The surface covered by this antibody Fv is a methionine-rich helical patch, bordered by loops with polar and charged side chains, on orotate phosphoribosyltransferase from Flavobacteriales.

Target sequence: MNLSRTTDVIKFKASTVYNYLNNPINYESILADEISEFSMIDAKSFAIKIGSLPKISLEHKSNALERSTSLKSKNEKLSFVFNFIVSEIDESSCNIEINFKGEFSSMMQMMIKPPMNKFLDAISKKVISIDFSK

Starting Fv: VH: QVQLVQSGAEVKKPGASVKVSCKASGYTFTKYVINWVRQAPGQGLEWIGWIFPYSGDTKYNEKFKGRVTMTRDTSISTAYMELSRLRSDDTAVYYCATLVNLATYLMDYWGQGTLVTVSS VL: DIQMTQSPSSLSASVGDRVTITCKASQNIKVALAWFQQKPGKAPKALIYSADTLQSGVPSRFSGSGSGTDFTLTISSLQPEDFATYYCQQNYGDQITFGQGTKLEIK

The predicted pose of the binder on its target:
Amino acid sequence: MNLSRTTDVIKFKASTVYNYLNNPINYESILADEISEFSMIDAKSFAIKIGSLPKISLEHKSNALERSTSLKSKNEKLSFVFNFIVSEIDESSCNIEINFKGEFSSMMQMMIKPPMNKFLDAISKKVISIDFSK
Amino acid sequence: QVQLVQSGAEVKKPGASVKVSCKASGYTFTKYVINWVRQAPGQGLEWIGWIFPYSGDTKYNEKFKGRVTMTRDTSISTAYMELSRLRSDDTAVYYCATLVNLATYLMDYWGQGTLVTVSS
Amino acid sequence: DIQMTQSPSSLSASVGDRVTITCKASQNIKVALAWFQQKPGKAPKALIYSADTLQSGVPSRFSGSGSGTDFTLTISSLQPEDFATYYCQQNYGDQITFGQGTKLEIK
């Protein structure tokens, strides 16, 4: 299962946006309206609660050459990953491609897809309102 | 409380069709699939298929493809399973089952079962 | 389709015994396995999901283990109410399949 959104123009330099995404605690702000709980587990991992899903532990990773970050499920029984890819538009602007990839049975995909589409829509809109200079 | 209530027992002749209903309550009907499972007398459990009430999309066990149709009416939170061209080996108890926790992948709630008897 | 083979097909045991039921998948299903208990005239009841995780309200004498193709349900100290038929179920593939069942009779 693969879902994707590309944000509208973000009026911040691509490197500034990437640096913000490269700090795991900043995902609290990115996800704020869509989660009921956020807590750091360690320097690169945090836990969240989305709607009726059980609490999810995510491991943050980054690739500076690609200006991308990922949040991977630490639960091998519920395998998925979010990718955030920063693409430069010009010297002072960029956008973010937000990808969700998960390995699910067809039954589970049917039940996950509608709420996940709403979630991706919400965070792609939220992200363009963030003050990345903080 | 999550509850699935099925229609009553039916007696059919070979070649007929049967439509079993499953009325759901105590949860959001459209968020979770309804599975249909049957059990012939003295036999094991056999999965027939599922329906996702949000979209109406279905998945059928290949054994039943062409003879089974699953539908729903979201206005009354009810799922239906229709089996056509009945034969004597379709005699079974038919169950509907759902889950209300996506992390479990578990048929956690079952209807009471509907006995369908196919005899000449 | 992924076939699930249970063994034994039936067994008898005494109250207090340790009982082990096995389930083998025809291909790797990772941990996508559930265990169900069914008493005569009743719908199945979920015991274990994701191979090893106990469903809420199920007594702790029940446990599950395994991954890949080989899975085990264990009852550590058999009780009279544990008389039932037990089924494994895979939910890894697009076709859900059950094991053929294990009938547990208590002496």

All structures and binding effects here were computed rather than measured. Numbering is sequential along each chain; H: and L: mark the binder's heavy and light chains, and target residues have no prefix. The parent is the best design so far.

Step 1 put isoleucine in place of H:Lys31 and tryptophan in place of H:Phe52. Compared with the parent, the variant showed a large loss of predicted affinity. The CDR-H1 lysine had only grazed Met111, whereas the CDR-H2 phenylalanine had rested against Met110, Met111 and Pro114. No reliable complex emerged, so crowding by the larger ring is only a guess.

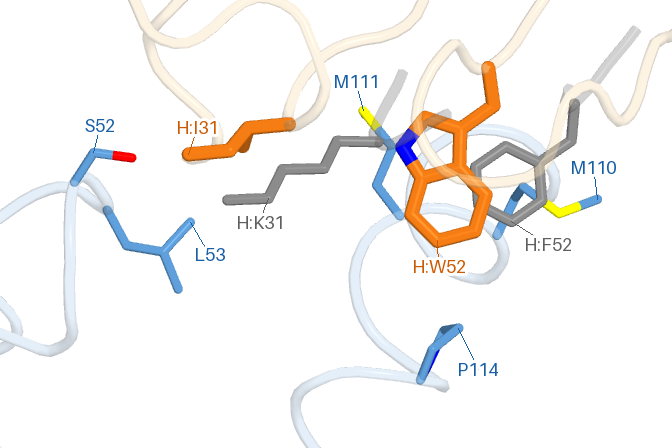
Isoleucine in place of H:Lys31 and tryptophan in place of H:Phe52, with old side chains gray, new ones orange, and target residues including Met110, Met111 and Pro114 blue. In every panel, a dashed line is a polar contact in that particular model; the text goes by what most predictions agree on, which may be fewer bonds.

With valine in place of H:Phe52 and tyrosine in place of L:Gly93, modelled binding in step 2 came out far weaker than the parent's. The Fv could not be placed with confidence. Valine may have been too short to cover the helix, or tyrosine too bulky where the CDR-L3 glycine had skimmed Ser105.

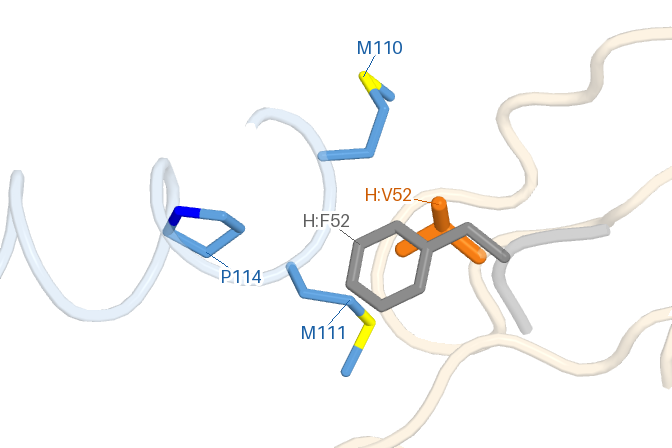
Valine in place of H:Phe52, with Met110, Met111 and Pro114.

In step 3, the binder bearing glutamate in place of H:Ala103 and aspartate in place of L:Thr53 was predicted to stick better than the parent. The CDR-H3 glutamate lay against Pro54, as alanine had. In CDR-L2, a hydrogen bond to Lys77 became a salt bridge, alongside the one from L:Asp52. That charge pairing is a plausible explanation, although neither change was tested alone. Both were carried forward.

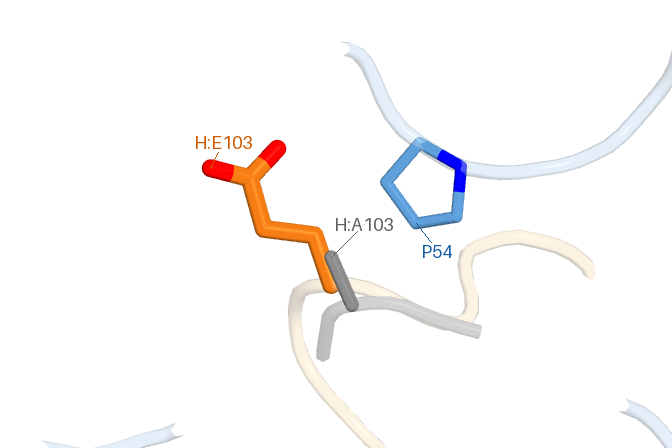
Glutamate in place of H:Ala103, beside Pro54.

Step 4, lysine in place of H:Tyr32, brought a large drop in computed affinity relative to the new parent. This CDR-H1 ring had leaned on Met111, and the variant had no dependable binding mode. A flexible, charged side chain was probably a poor partner for methionine.

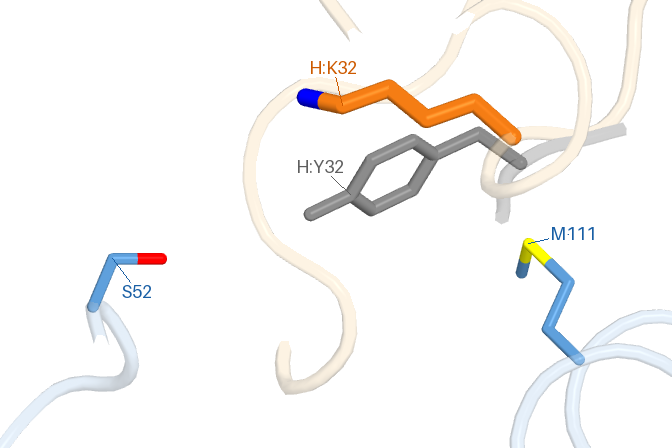
Lysine in place of H:Tyr32, with Ser52 and Met111.

With asparagine in place of H:Phe52 in step 5, predicted binding was much weaker than the parent's. No convincing complex formed. Since this change came alone, it suggested that Met110, Met111 and Pro114 needed a broad nonpolar face that a small amide could not supply.

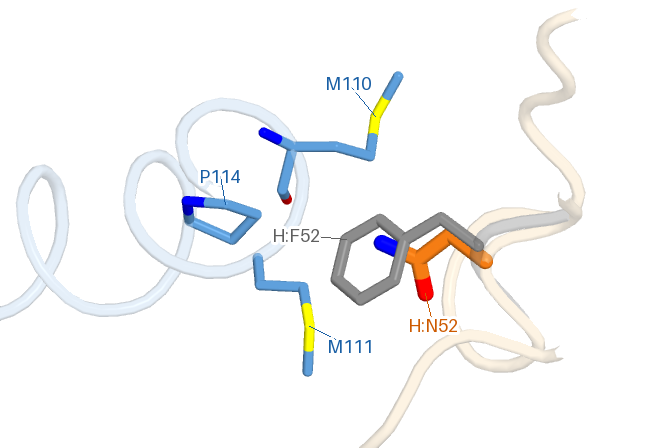
Asparagine in place of H:Phe52, with Met110, Met111 and Pro114.

The step 6 binder, with phenylalanine in place of both H:Trp50 and H:Tyr105, was expected to hold the target better than the parent. In CDR-H2, H:Phe50 kept the contacts with Ser106, Met107 and Met110. In CDR-H3, the tyrosine had hydrogen-bonded to Ser105 and touched Met107 and Met108; H:Phe105 instead nestled against Met108, Met111 and Ile112, while H:Leu102 left Met108. Losing the hydroxyl may have let the ring settle into greasier surroundings, though the credit belongs to the pair. Both changes were kept.

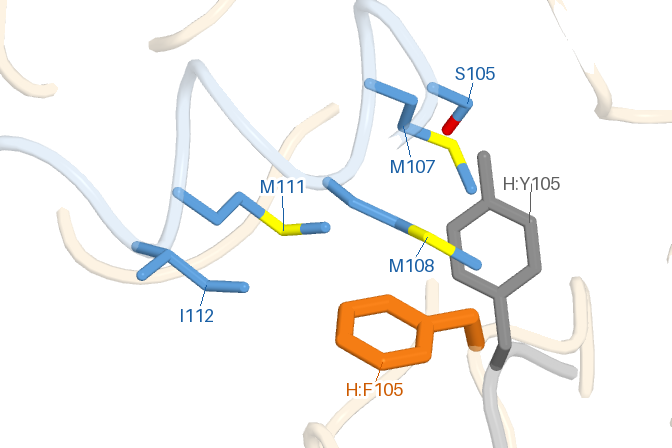
Phenylalanine in place of H:Tyr105, among Ser105, Met107, Met108, Met111 and Ile112.

Step 7 put alanine in place of H:Asn35 and tyrosine in place of H:Phe105, and modelled affinity fell far below the parent's. Alanine gave up a faint CDR-H1 contact with Met107, and the restored tyrosine traded Met111 and Ile112 for Met107. H:Leu102 regained Met108, but H:Phe52 lost Pro114 and L:Lys30 lost its salt bridge to Glu103. This fit a preference for phenylalanine, but removing the asparagine could also have mattered.

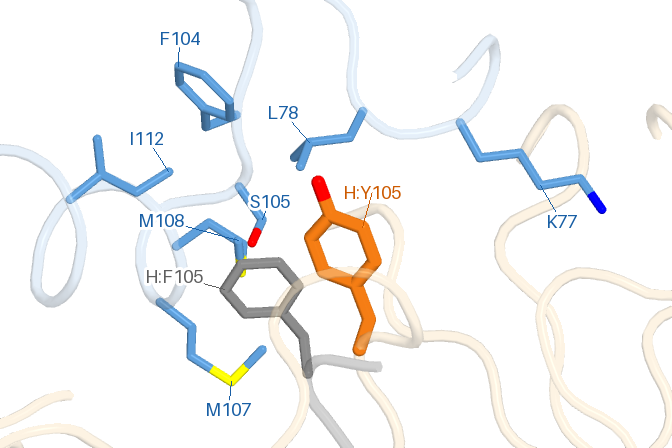
Tyrosine in place of H:Phe105, with target residues including Ser105, Met107, Met108 and Ile112.

With tryptophan in place of H:Phe50 and glycine in place of H:Tyr54, computed binding in step 8 was about equal to that of the parent, which was retained. Tryptophan covered the same residues as phenylalanine. Glycine removed a CDR-H2 contact with Pro114, and H:Phe52 also let go of that proline, while L:Asp94 gained a hydrogen bond to the Ser106 backbone. Either these differences were minor or they cancelled.

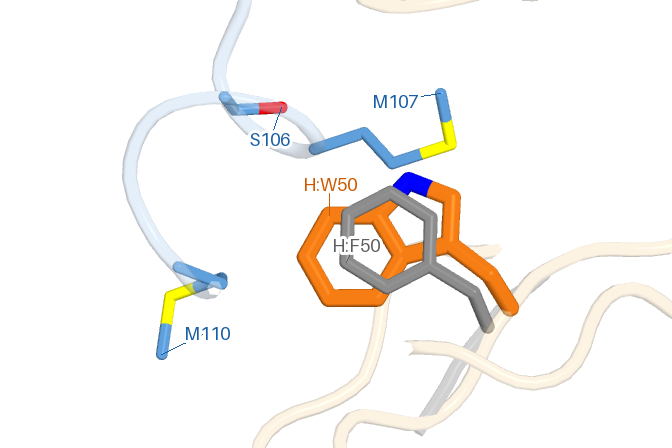
Tryptophan in place of H:Phe50, with Ser106, Met107 and Met110.

In step 9, the binder bearing glycine in place of H:Tyr54 and leucine in place of L:Asn91 was predicted to stick far worse than the parent. The CDR-L3 asparagine had hydrogen-bonded to Ser105, which leucine managed only through its backbone. Glycine lost Pro114 and just brushed Lys118. The Fv shifted, making some new methionine contacts but pulling H:Tyr32 off Met111 and H:Val33 off Met107. Glycine had been tolerated in step 8, making leucine the likelier cause.

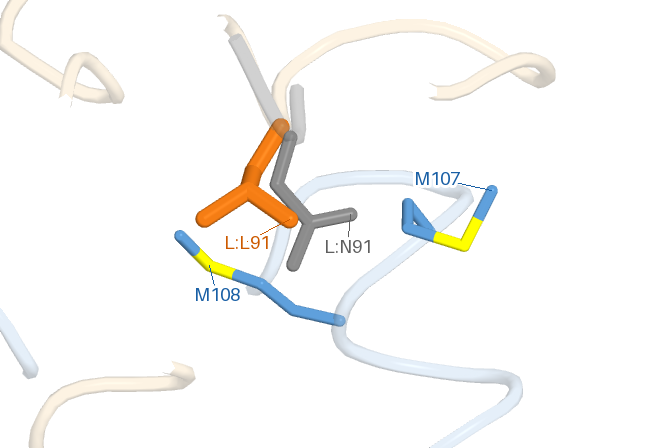
Leucine in place of L:Asn91, near Met107 and Met108, with the old binder overlaid on the new pose.

Step 10, tyrosine in place of L:Val31, gave a gain in predicted affinity over the parent. This CDR-L1 position lay against Lys77 before and after, and H:Leu102 lost a contact with Pro54, so the contacts alone did not explain the gain. A ring may cover the lysine's long aliphatic stem better than valine does. The tyrosine was carried forward.

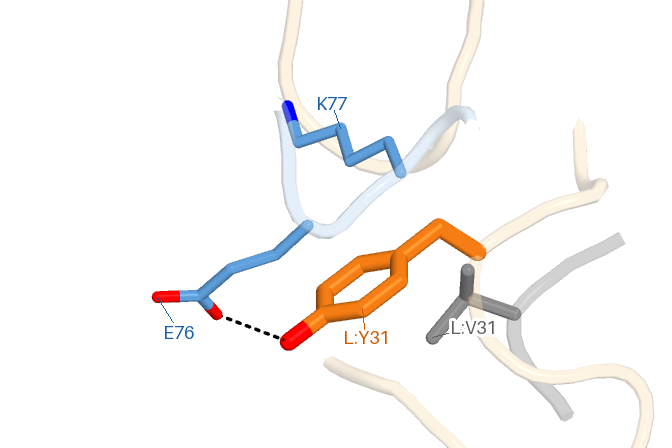
Tyrosine in place of L:Val31, beside Glu76 and Lys77.

With asparagine in place of both H:Phe52 and L:Asp53, modelled binding in step 11 came out far weaker than the parent's. H:Asn52 touched Met110 and hydrogen-bonded to its backbone, but no longer reached Met111 or Pro114. L:Asn53 reduced the salt bridge with Lys77 to a hydrogen bond. Both could have hurt, and the first had already done so alone in step 5.

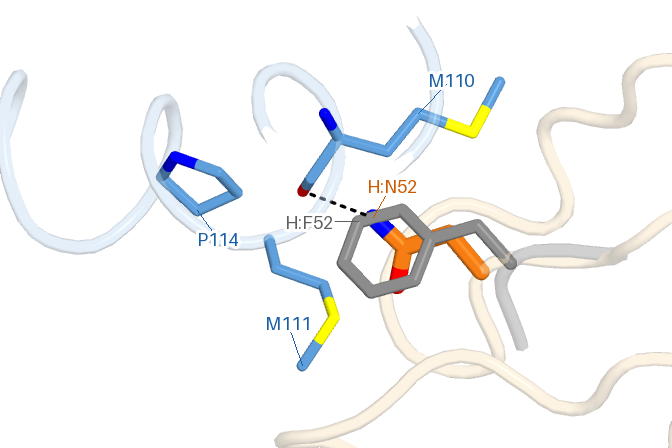
Asparagine in place of H:Phe52, shown with Met110, Met111 and Pro114.

The step 12 binder, carrying aspartate in place of H:Phe52 and lysine in place of L:Tyr92, was expected to hold on much less well than the parent. Its placement on the target was uncertain. The CDR-L3 tyrosine had made only glancing contact with Ser105, so the cost of burying a carboxylate against methionines seemed the more likely reason.

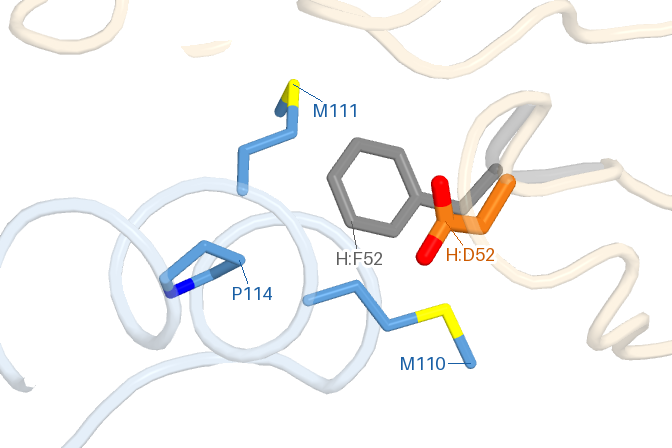
Aspartate in place of H:Phe52, with Met110, Met111 and Pro114, the variant overlaid on the earlier design's pose.

Step 13 put leucine in place of L:Asn91 alone, with a large loss of computed affinity against the parent. Leucine only grazed Ser105 and Met107, and the hydrogen bond to Ser105 disappeared. The Fv moved again, breaking the backbone-to-backbone hydrogen bond between L:Gly93 and Ser106. Leucine and asparagine are similar in size, so the polar amide probably helped keep CDR-L3 in register.

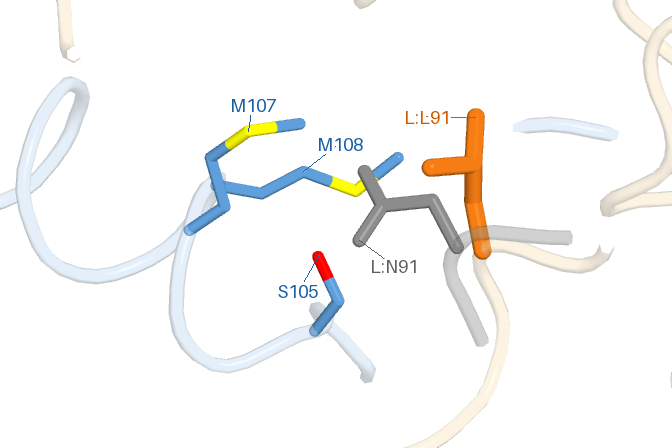
Leucine in place of L:Asn91, with Ser105, Met107 and Met108.

With aspartate in place of H:Lys31 and threonine in place of H:Asn101, predicted binding in step 14 roughly matched the parent's. The lysine had skimmed Ser52 and Met111, and aspartate skimmed only Met111. The CDR-H3 position made no lasting contact either way. Both sites seemed peripheral, and neither change was kept.

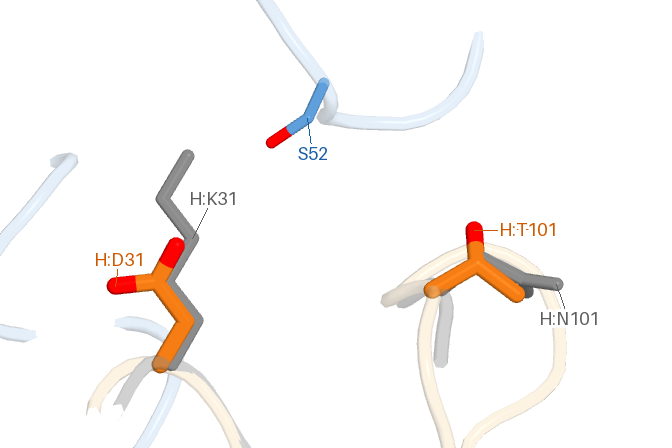
Aspartate in place of H:Lys31 and threonine in place of H:Asn101, with Ser52.

In step 15, the binder bearing arginine in place of H:Leu102 and phenylalanine in place of L:Tyr31 was predicted to stick worse than the parent. The CDR-H3 leucine had pressed on Met111, whereas arginine merely brushed Ser52, Leu53 and Pro54. L:Phe31 still lay against Lys77. Elsewhere, H:Phe105 lost Ile112, and L:Asn91 and L:Gly93 lost their hydrogen bonds to the serines. A charge at the edge of the hydrophobic patch may have unsettled the interface, though the missing hydroxyl could have contributed.

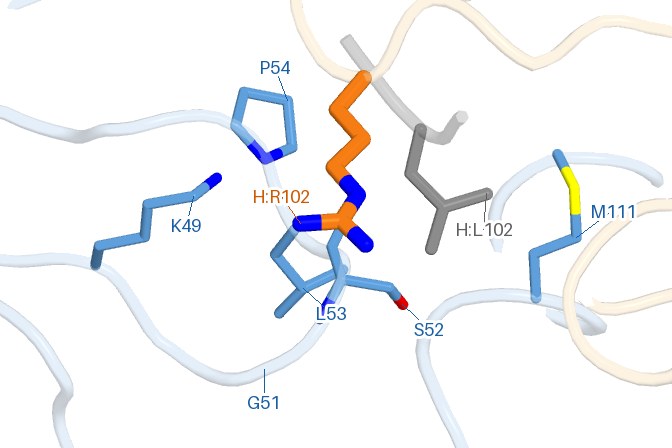
Arginine in place of H:Leu102, with target residues including Ser52, Leu53, Pro54 and Met111.

The best design was the one from step 10, with a confidently modelled interface and far better predicted binding than the start. It carried H:Phe50, H:Glu103, H:Phe105, L:Tyr31 and L:Asp53.

Final Fv: VH: QVQLVQSGAEVKKPGASVKVSCKASGYTFTKYVINWVRQAPGQGLEWIGFIFPYSGDTKYNEKFKGRVTMTRDTSISTAYMELSRLRSDDTAVYYCATLVNLETFLMDYWGQGTLVTVSS VL: DIQMTQSPSSLSASVGDRVTITCKASQNIKYALAWFQQKPGKAPKALIYSADDLQSGVPSRFSGSGSGTDFTLTISSLQPEDFATYYCQQNYGDQITFGQGTKLEIK

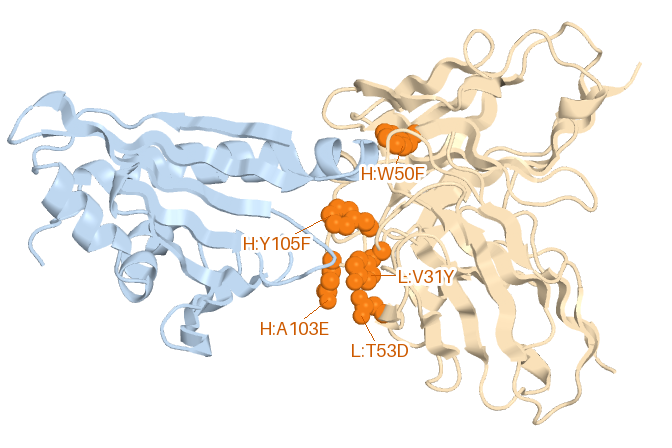
The whole final complex, with the target pale blue, the binder pale orange and side chains that differ from the start as orange spheres.

For this target, the predictions favored aromatic and aliphatic cover over Met107, Met108, Met110, Met111 and Ile112, supplied by H:Tyr32, H:Val33, H:Phe52, H:Leu99, H:Leu102, H:Phe105 and an aromatic ring at H:50. Around that core, they favored hydrogen bonds to Ser105 and Ser106 from L:Asn91, L:Gly93 and L:Asp94, and a Lys77 flanked by L:Tyr31 and the acids L:Asp52 and L:Asp53. They argued against lysine at H:32, leucine at L:91 and, less directly, arginine at H:102. Above all, they favored keeping H:Phe52, since every variant that replaced it, alone or with another change, was predicted to bind far worse.